# Design review: a minibinder against a YppE family protein

The target was a YppE family protein from Bacillaceae, possibly a single domain of it.

Target sequence: MKIEELIIGTEKMKDYLTKTDEIYESVRETKEEADFYSTIKPFVDEIHEYSEQWCEQASNWVKENKPRNIYPQQLDAAKENLREICVQAFFPKTSYSRFKHNVHSINYTLEKLLTEIRKKEK

Starting 67-residue minibinder: MEELFKEIIEVAKKYGETTGVMGAENFIKHYKDDREKAKEMLEFLIKLVTNKDAKEELKEIYKKYFN

Modelled complex:
Amino acid sequence: MKIEELIIGTEKMKDYLTKTDEIYESVRETKEEADFYSTIKPFVDEIHEYSEQWCEQASNWVKENKPRNIYPQQLDAAKENLREICVQAFFPKTSYSRFKHNVHSINYTLEKLLTEIRKKEK
Amino acid sequence: MEELFKEIIEVAKKYGETTGVMGAENFIKHYKDDREKAKEMLEFLIKLVTNKDAKEELKEIYKKYFN
């Protein structure tokens, strides 16, 4: 897999994270319930499938290149956290502080990966 | 089908699967009498939960009501 494809894929993970965060902010404001079949399930299924593929590719890159500041376990944690919060975002009862902590944690891991990939791109 | 949803929610609460509780409650509001959609929702929930014991208990509920 080309390094460019991993950069694009990691930026798509960031886009999913941004969309998840935007959903939560909207849901907290409006208190409107999303439909399970037309909205929640398709969004979650898409993210779960994509994040699994991304994590495999990113982990392989990290194992091959051994960047100093990121490890496969962090990538797996970011995947699992995104899998959880993309569902949680639809529910106003979700803890704000815990949700935002997870958003920041996932973003930190994704940005760290991008930084290390871009170092190799040079 | 109330018994099915009660069992699902009880397992989700037992293992701290808060997202599963909220998902099941959302589903019940609109689809409580739709057996095929309830089956699909349970399949989704089994895939969603990460706790191995919760996942296994949900699978036993699936066998009880759909197999």

The site comprised the target's helical residues I40, K41, V44, D45, H48, E84, V87 and Q88 and its loop residues E33, A34, D35, F36, Y37, F91, K93 and T94. All structures and binding outcomes here were computed; none was measured. Each mutant carried one change to the parent sequence, meaning the best design at that point.

## 1. K47E

K47E, placed in the parent sequence, left predicted binding about where it was. It reversed a charge on the binder's third helix. Neither the starting design nor the mutant docked reliably, so there were no contacts to interpret, and K47 stayed.

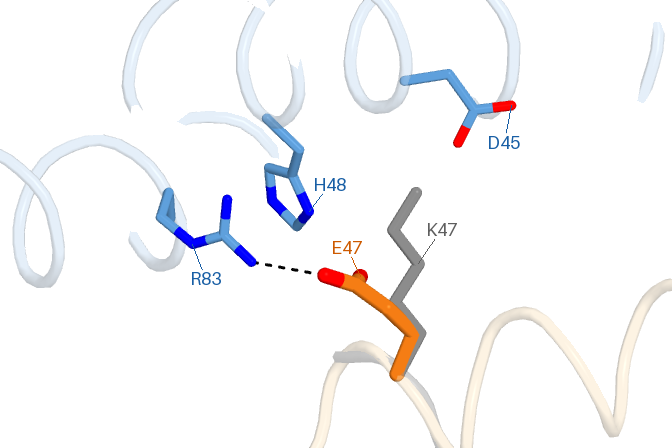
K47E near target D45, H48 and R83, with the old side chain gray, the new one orange and target residues blue. Here and below, any dashes link polar atoms that lie close in one sampled model; the discussion ignores those that don't recur across predictions.

## 2. G23K

Compared with the parent sequence, the G23K mutant was predicted to bind more weakly. It put a long, charged side chain on the binder's second helix, where there had been none. Both placements on the target were uncertain, leaving the loss unexplained, and glycine was retained.

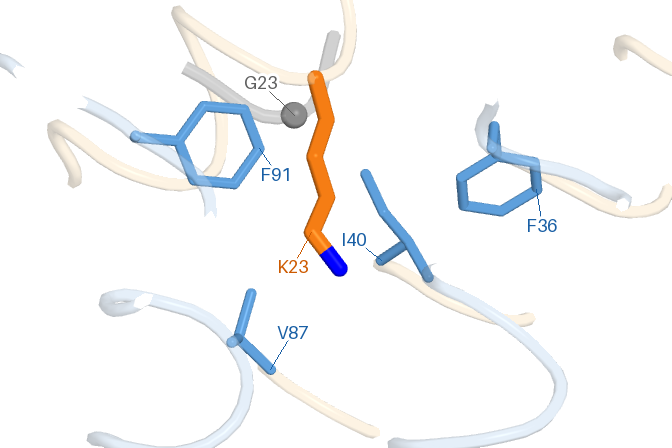
G23K with target F36, I40, V87 and F91.

## 3. F44V

Predicted affinity after F44V turned out lower. A small branched group replaced an aromatic ring on the binder's third helix. Losing hydrophobic surface may have mattered, but without a dependable pose for either design this remained a guess. F44 was kept.

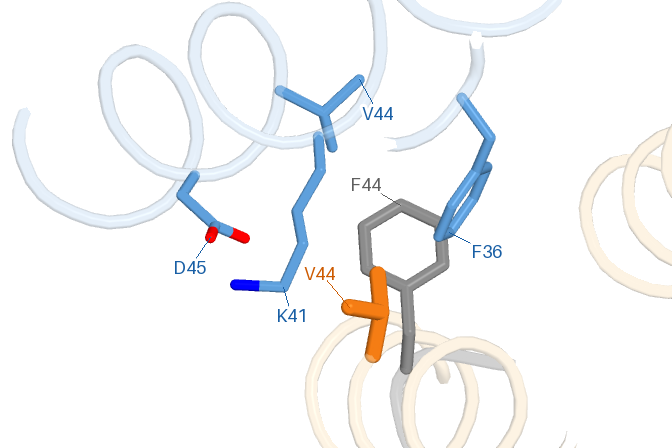
F44V with target F36, K41, V44 and D45.

## 4. L48I

L48I made little difference to modelled binding. The new isoleucine, on the binder's third helix, rested against target H48, whereas the parent sequence had no settled position. That contact brought no evident advantage, and the change was dropped.

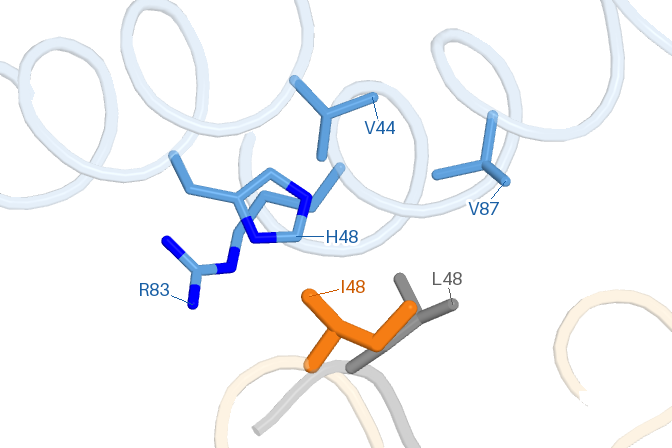
L48I with target V44, H48, R83 and V87.

## 5. E40D

The E40D mutant was predicted to bind more tightly than the parent sequence. The earlier pose had been uncertain; now binder D40, on the third helix, hydrogen-bonded to target Y37 and packed against it. Aspartate carries the same charge as glutamate on a shorter, less flexible side chain, which plausibly held the carboxylate better for the tyrosine. E40D was carried forward.

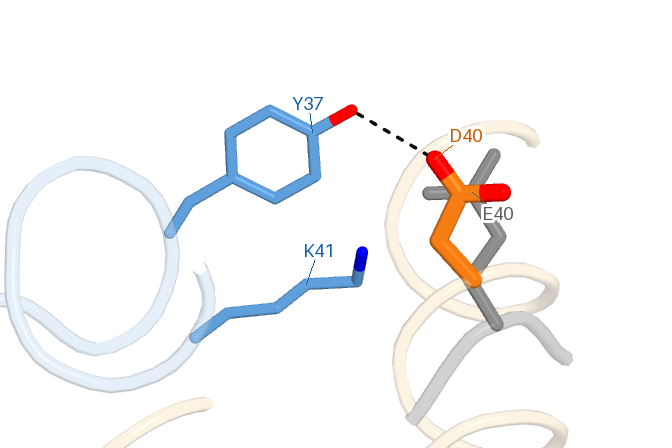
E40D with target Y37 and K41.

## 6. G23V

Computed affinity after G23V was much higher. The binder's glycine had only grazed target F36 and F91, while valine packed against both rings. A compact hydrophobic group probably filled space that glycine left empty, without bringing the length and charge of the lysine tried earlier. G23V joined the parent sequence.

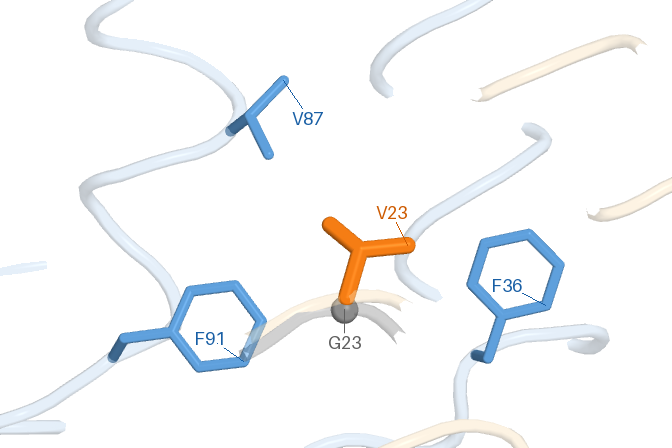
G23V with target F36, V87 and F91.

## 7. K47M

K47M left predicted binding essentially unchanged. The binder's lysine had just brushed target R83, and methionine lay against target H48 instead. As with glutamate, giving up the positive charge seemed to cost little in this background. The new packing brought no clear gain either, so K47 remained.

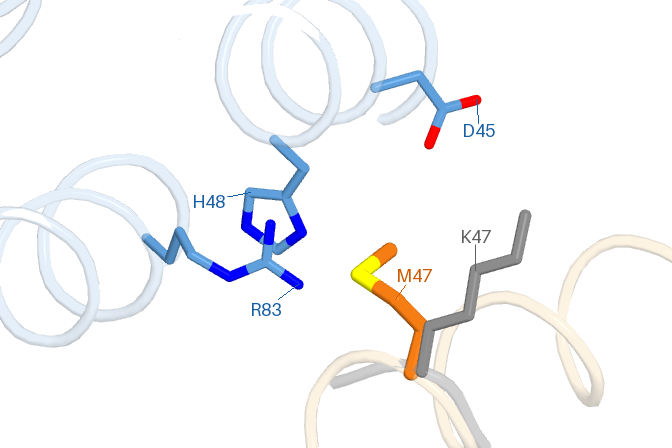
K47M with target D45, H48 and R83.

## 8. M22Y

The M22Y mutant and the parent sequence were expected to bind about equally. On the binder's second helix, methionine had packed against target F91; tyrosine did so too and also reached target K93. Elsewhere, binder F44 gained contact with target V87, and binder T50 with target E84. The broader contact did not translate into a better prediction, and the change was set aside.

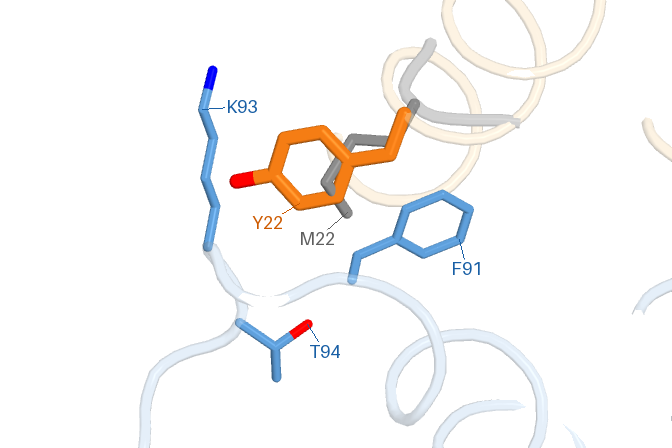
M22Y with target F91, K93 and T94.

## 9. K37E

Predicted affinity after K37E was lower. Both side chains, on the binder's third helix, packed against target Y37, so the differences lay elsewhere. Binder N26 lost its hydrogen bonds to target E33 and the F36 backbone, and binder Y31 lost its bond to target D35, although binder H30 gained contact with target E33. An added negative charge may have unsettled the fit against this acidic loop. K37 stayed.

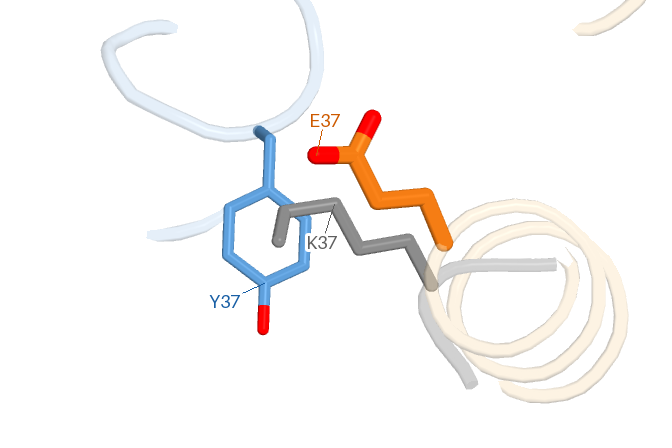
K37E with target Y37.

## 10. V23M

V23M shifted predicted binding sharply for the worse. Methionine kept valine's contacts with target F36 and F91 and extended to target I40, but binder N26 lost its hydrogen bond to the target's F36 backbone. Together with the glycine and lysine results, this suggested a space that suited a small hydrophobic group, with longer side chains perhaps pushing the helix out of position. V23 was retained.

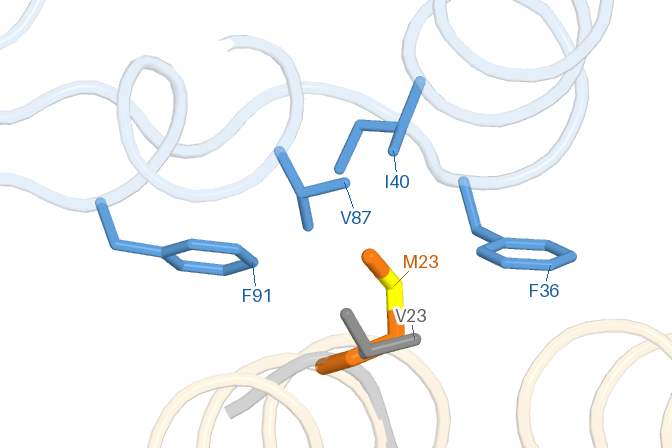
V23M with target F36, I40, V87 and F91.

## 11. L48V

Against the parent sequence, the L48V mutant was predicted to bind more tightly. Leucine and valine both packed against target V87, but in the mutant, binder M22 also reached target K93 and binder K47 formed a salt bridge with target D45. The smaller side chain may have let the binder settle more closely. Isoleucine, which is as large as leucine, had not helped, though it was tried in an earlier background. L48V was carried forward.

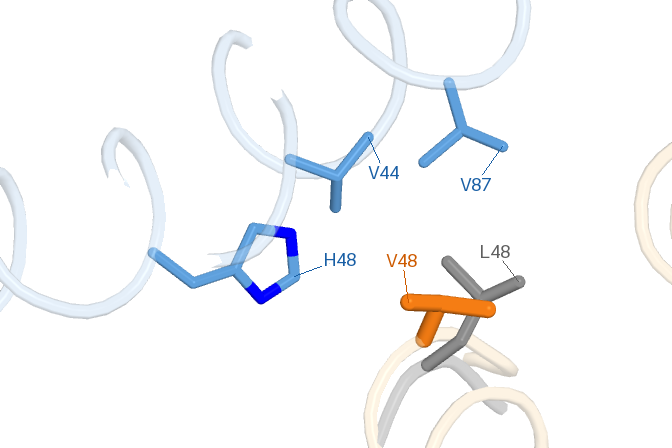
L48V with target V44, H48 and V87.

## 12. D40Y

Modelled affinity after D40Y came out lower. The binder's aspartate had hydrogen-bonded to target Y37 and packed against it, whereas tyrosine only skimmed target Y37 and K41. Binder K37 gained a backbone hydrogen bond with target Y37, but binder M22 lost target K93, and binder N26 lost its bond to the target's F36 backbone. Since aspartate had also outperformed glutamate, the position appeared to favor a short hydrogen-bond acceptor. D40 stayed.

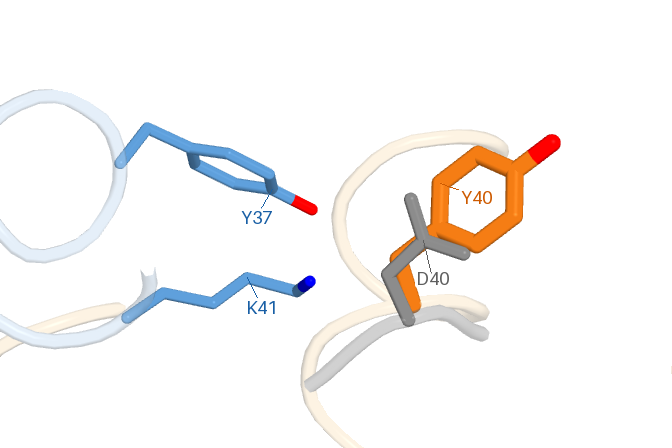
D40Y with target Y37 and K41.

## 13. K47W

K47W weakened predicted binding substantially. Tryptophan lay against target D45 and H48, preserving the contact with the histidine but giving up the lysine's salt bridge to the aspartate. Glutamate and methionine had been tolerated before that bridge appeared, so the loss could have reflected the bridge's new importance, the bulk of the ring, or both. The change was discarded.

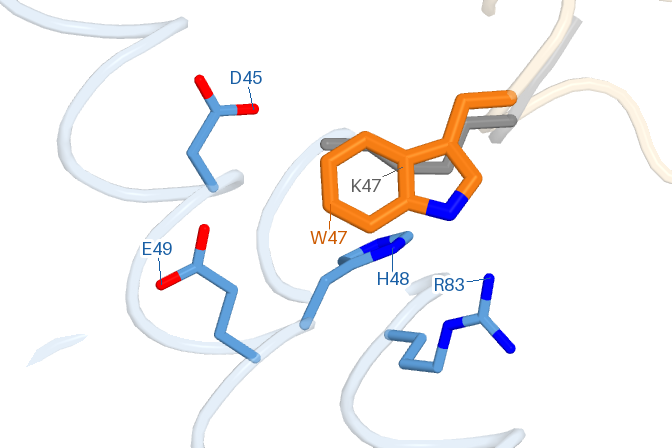
K47W with target D45, H48, E49 and R83.

## 14. M22Y

Tried again, now with V48 in the binder, the M22Y mutant was predicted to bind about as well as the parent sequence. Methionine already reached both target F91 and K93, and tyrosine covered the same residues. Either side chain seemed to offer enough nonpolar surface, and M22 was kept.

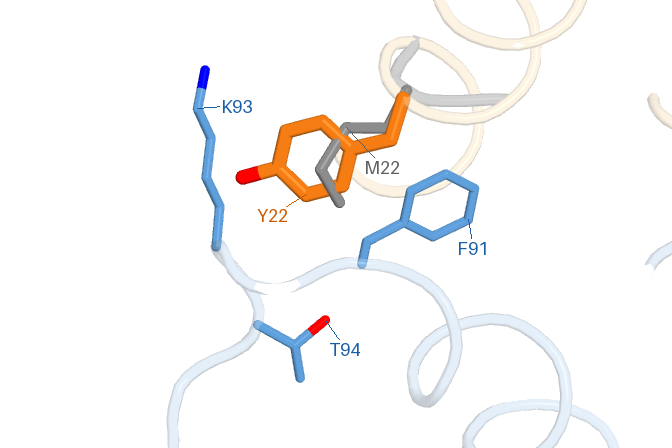
M22Y with target F91, K93 and T94.

## 15. Y31P

Computed affinity after Y31P was far lower. The tyrosine, on the binder's second helix, had hydrogen-bonded to target D35 and packed against target D35 and Y37. Proline made no lasting contact with the target, and binder M22 also lost target K93. Because proline lacks a backbone NH, it may have distorted the helix as well as removing the ring and hydroxyl; this mutant could not separate those effects. Y31 remained.

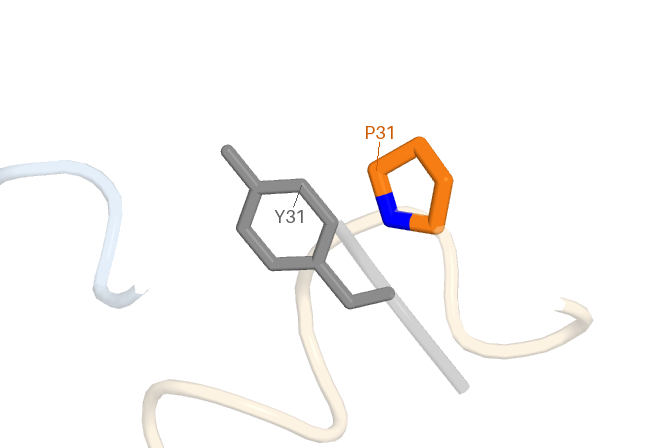
Y31P, with the old binder laid onto the new pose and no target residue near enough to be drawn.

## 16. K37L

K37L shifted predicted binding strongly downward. Leucine packed against target Y37 as lysine had, but binder D40 lost its packing against that ring, and binder N26 lost its bond to the target's F36 backbone. Since both an acidic and a neutral replacement fared worse, lysine's positive charge or long, flexible reach probably helped position the binder. The change was not kept.

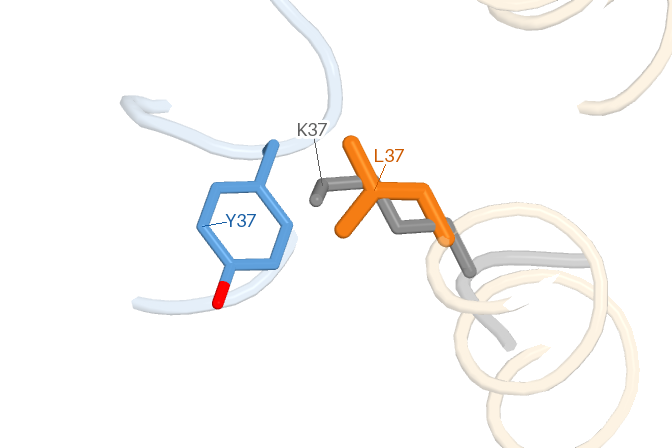
K37L with target Y37.

## The final design

The best design combined E40D, G23V and L48V. It was predicted to bind far better than the start, and its modelled interface was confident.

Final sequence: MEELFKEIIEVAKKYGETTGVMVAENFIKHYKDDREKAKDMLEFLIKVVTNKDAKEELKEIYKKYFN

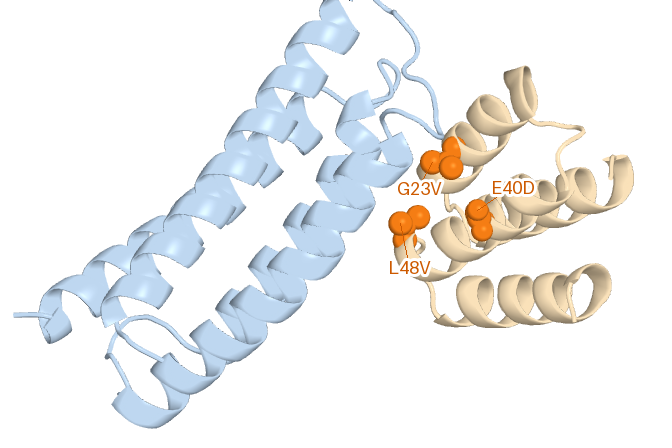
The final complex, with the target pale blue, the binder pale orange and the side chains that differ from the start as orange spheres.

## What this target wants from a binder

The predictions favored hydrophobic packing around target F36, F91 and V87, with side-chain size closely matched. Valine did best both at binder position 23, against the two rings, and at position 48, against target V87. Binder F27, M41 and F44 also covered target F36, with F44 extending to target K41 and V44. Binder position 22 accepted methionine or tyrosine against target F91 and K93. Binder T19 lay against target V87 and Q88, and T50 against target E84, though neither was varied.

Along the target loop from E33 to Y37, the models favored well-placed polar groups: a short carboxylate at binder position 40 and lysine at 37, both against target Y37, and tyrosine at 31 for target D35. Binder N26 hydrogen-bonded to target E33 and the backbone of A34 and F36. It was never changed itself, but its bond to F36 disappeared in several mutants predicted to be weaker. Salt bridges from binder K29 to target E33 and from binder K47 to target D45 complemented the acidic surface.

The predictions argued against long side chains at binder position 23, bulky rings at 40 and 47, proline at 31, replacing K37 with an acidic or hydrophobic residue and, less certainly, shrinking F44. Reaching more target residues was no guarantee of a predicted gain, particularly when hydrogen bonds to the loop were lost in exchange.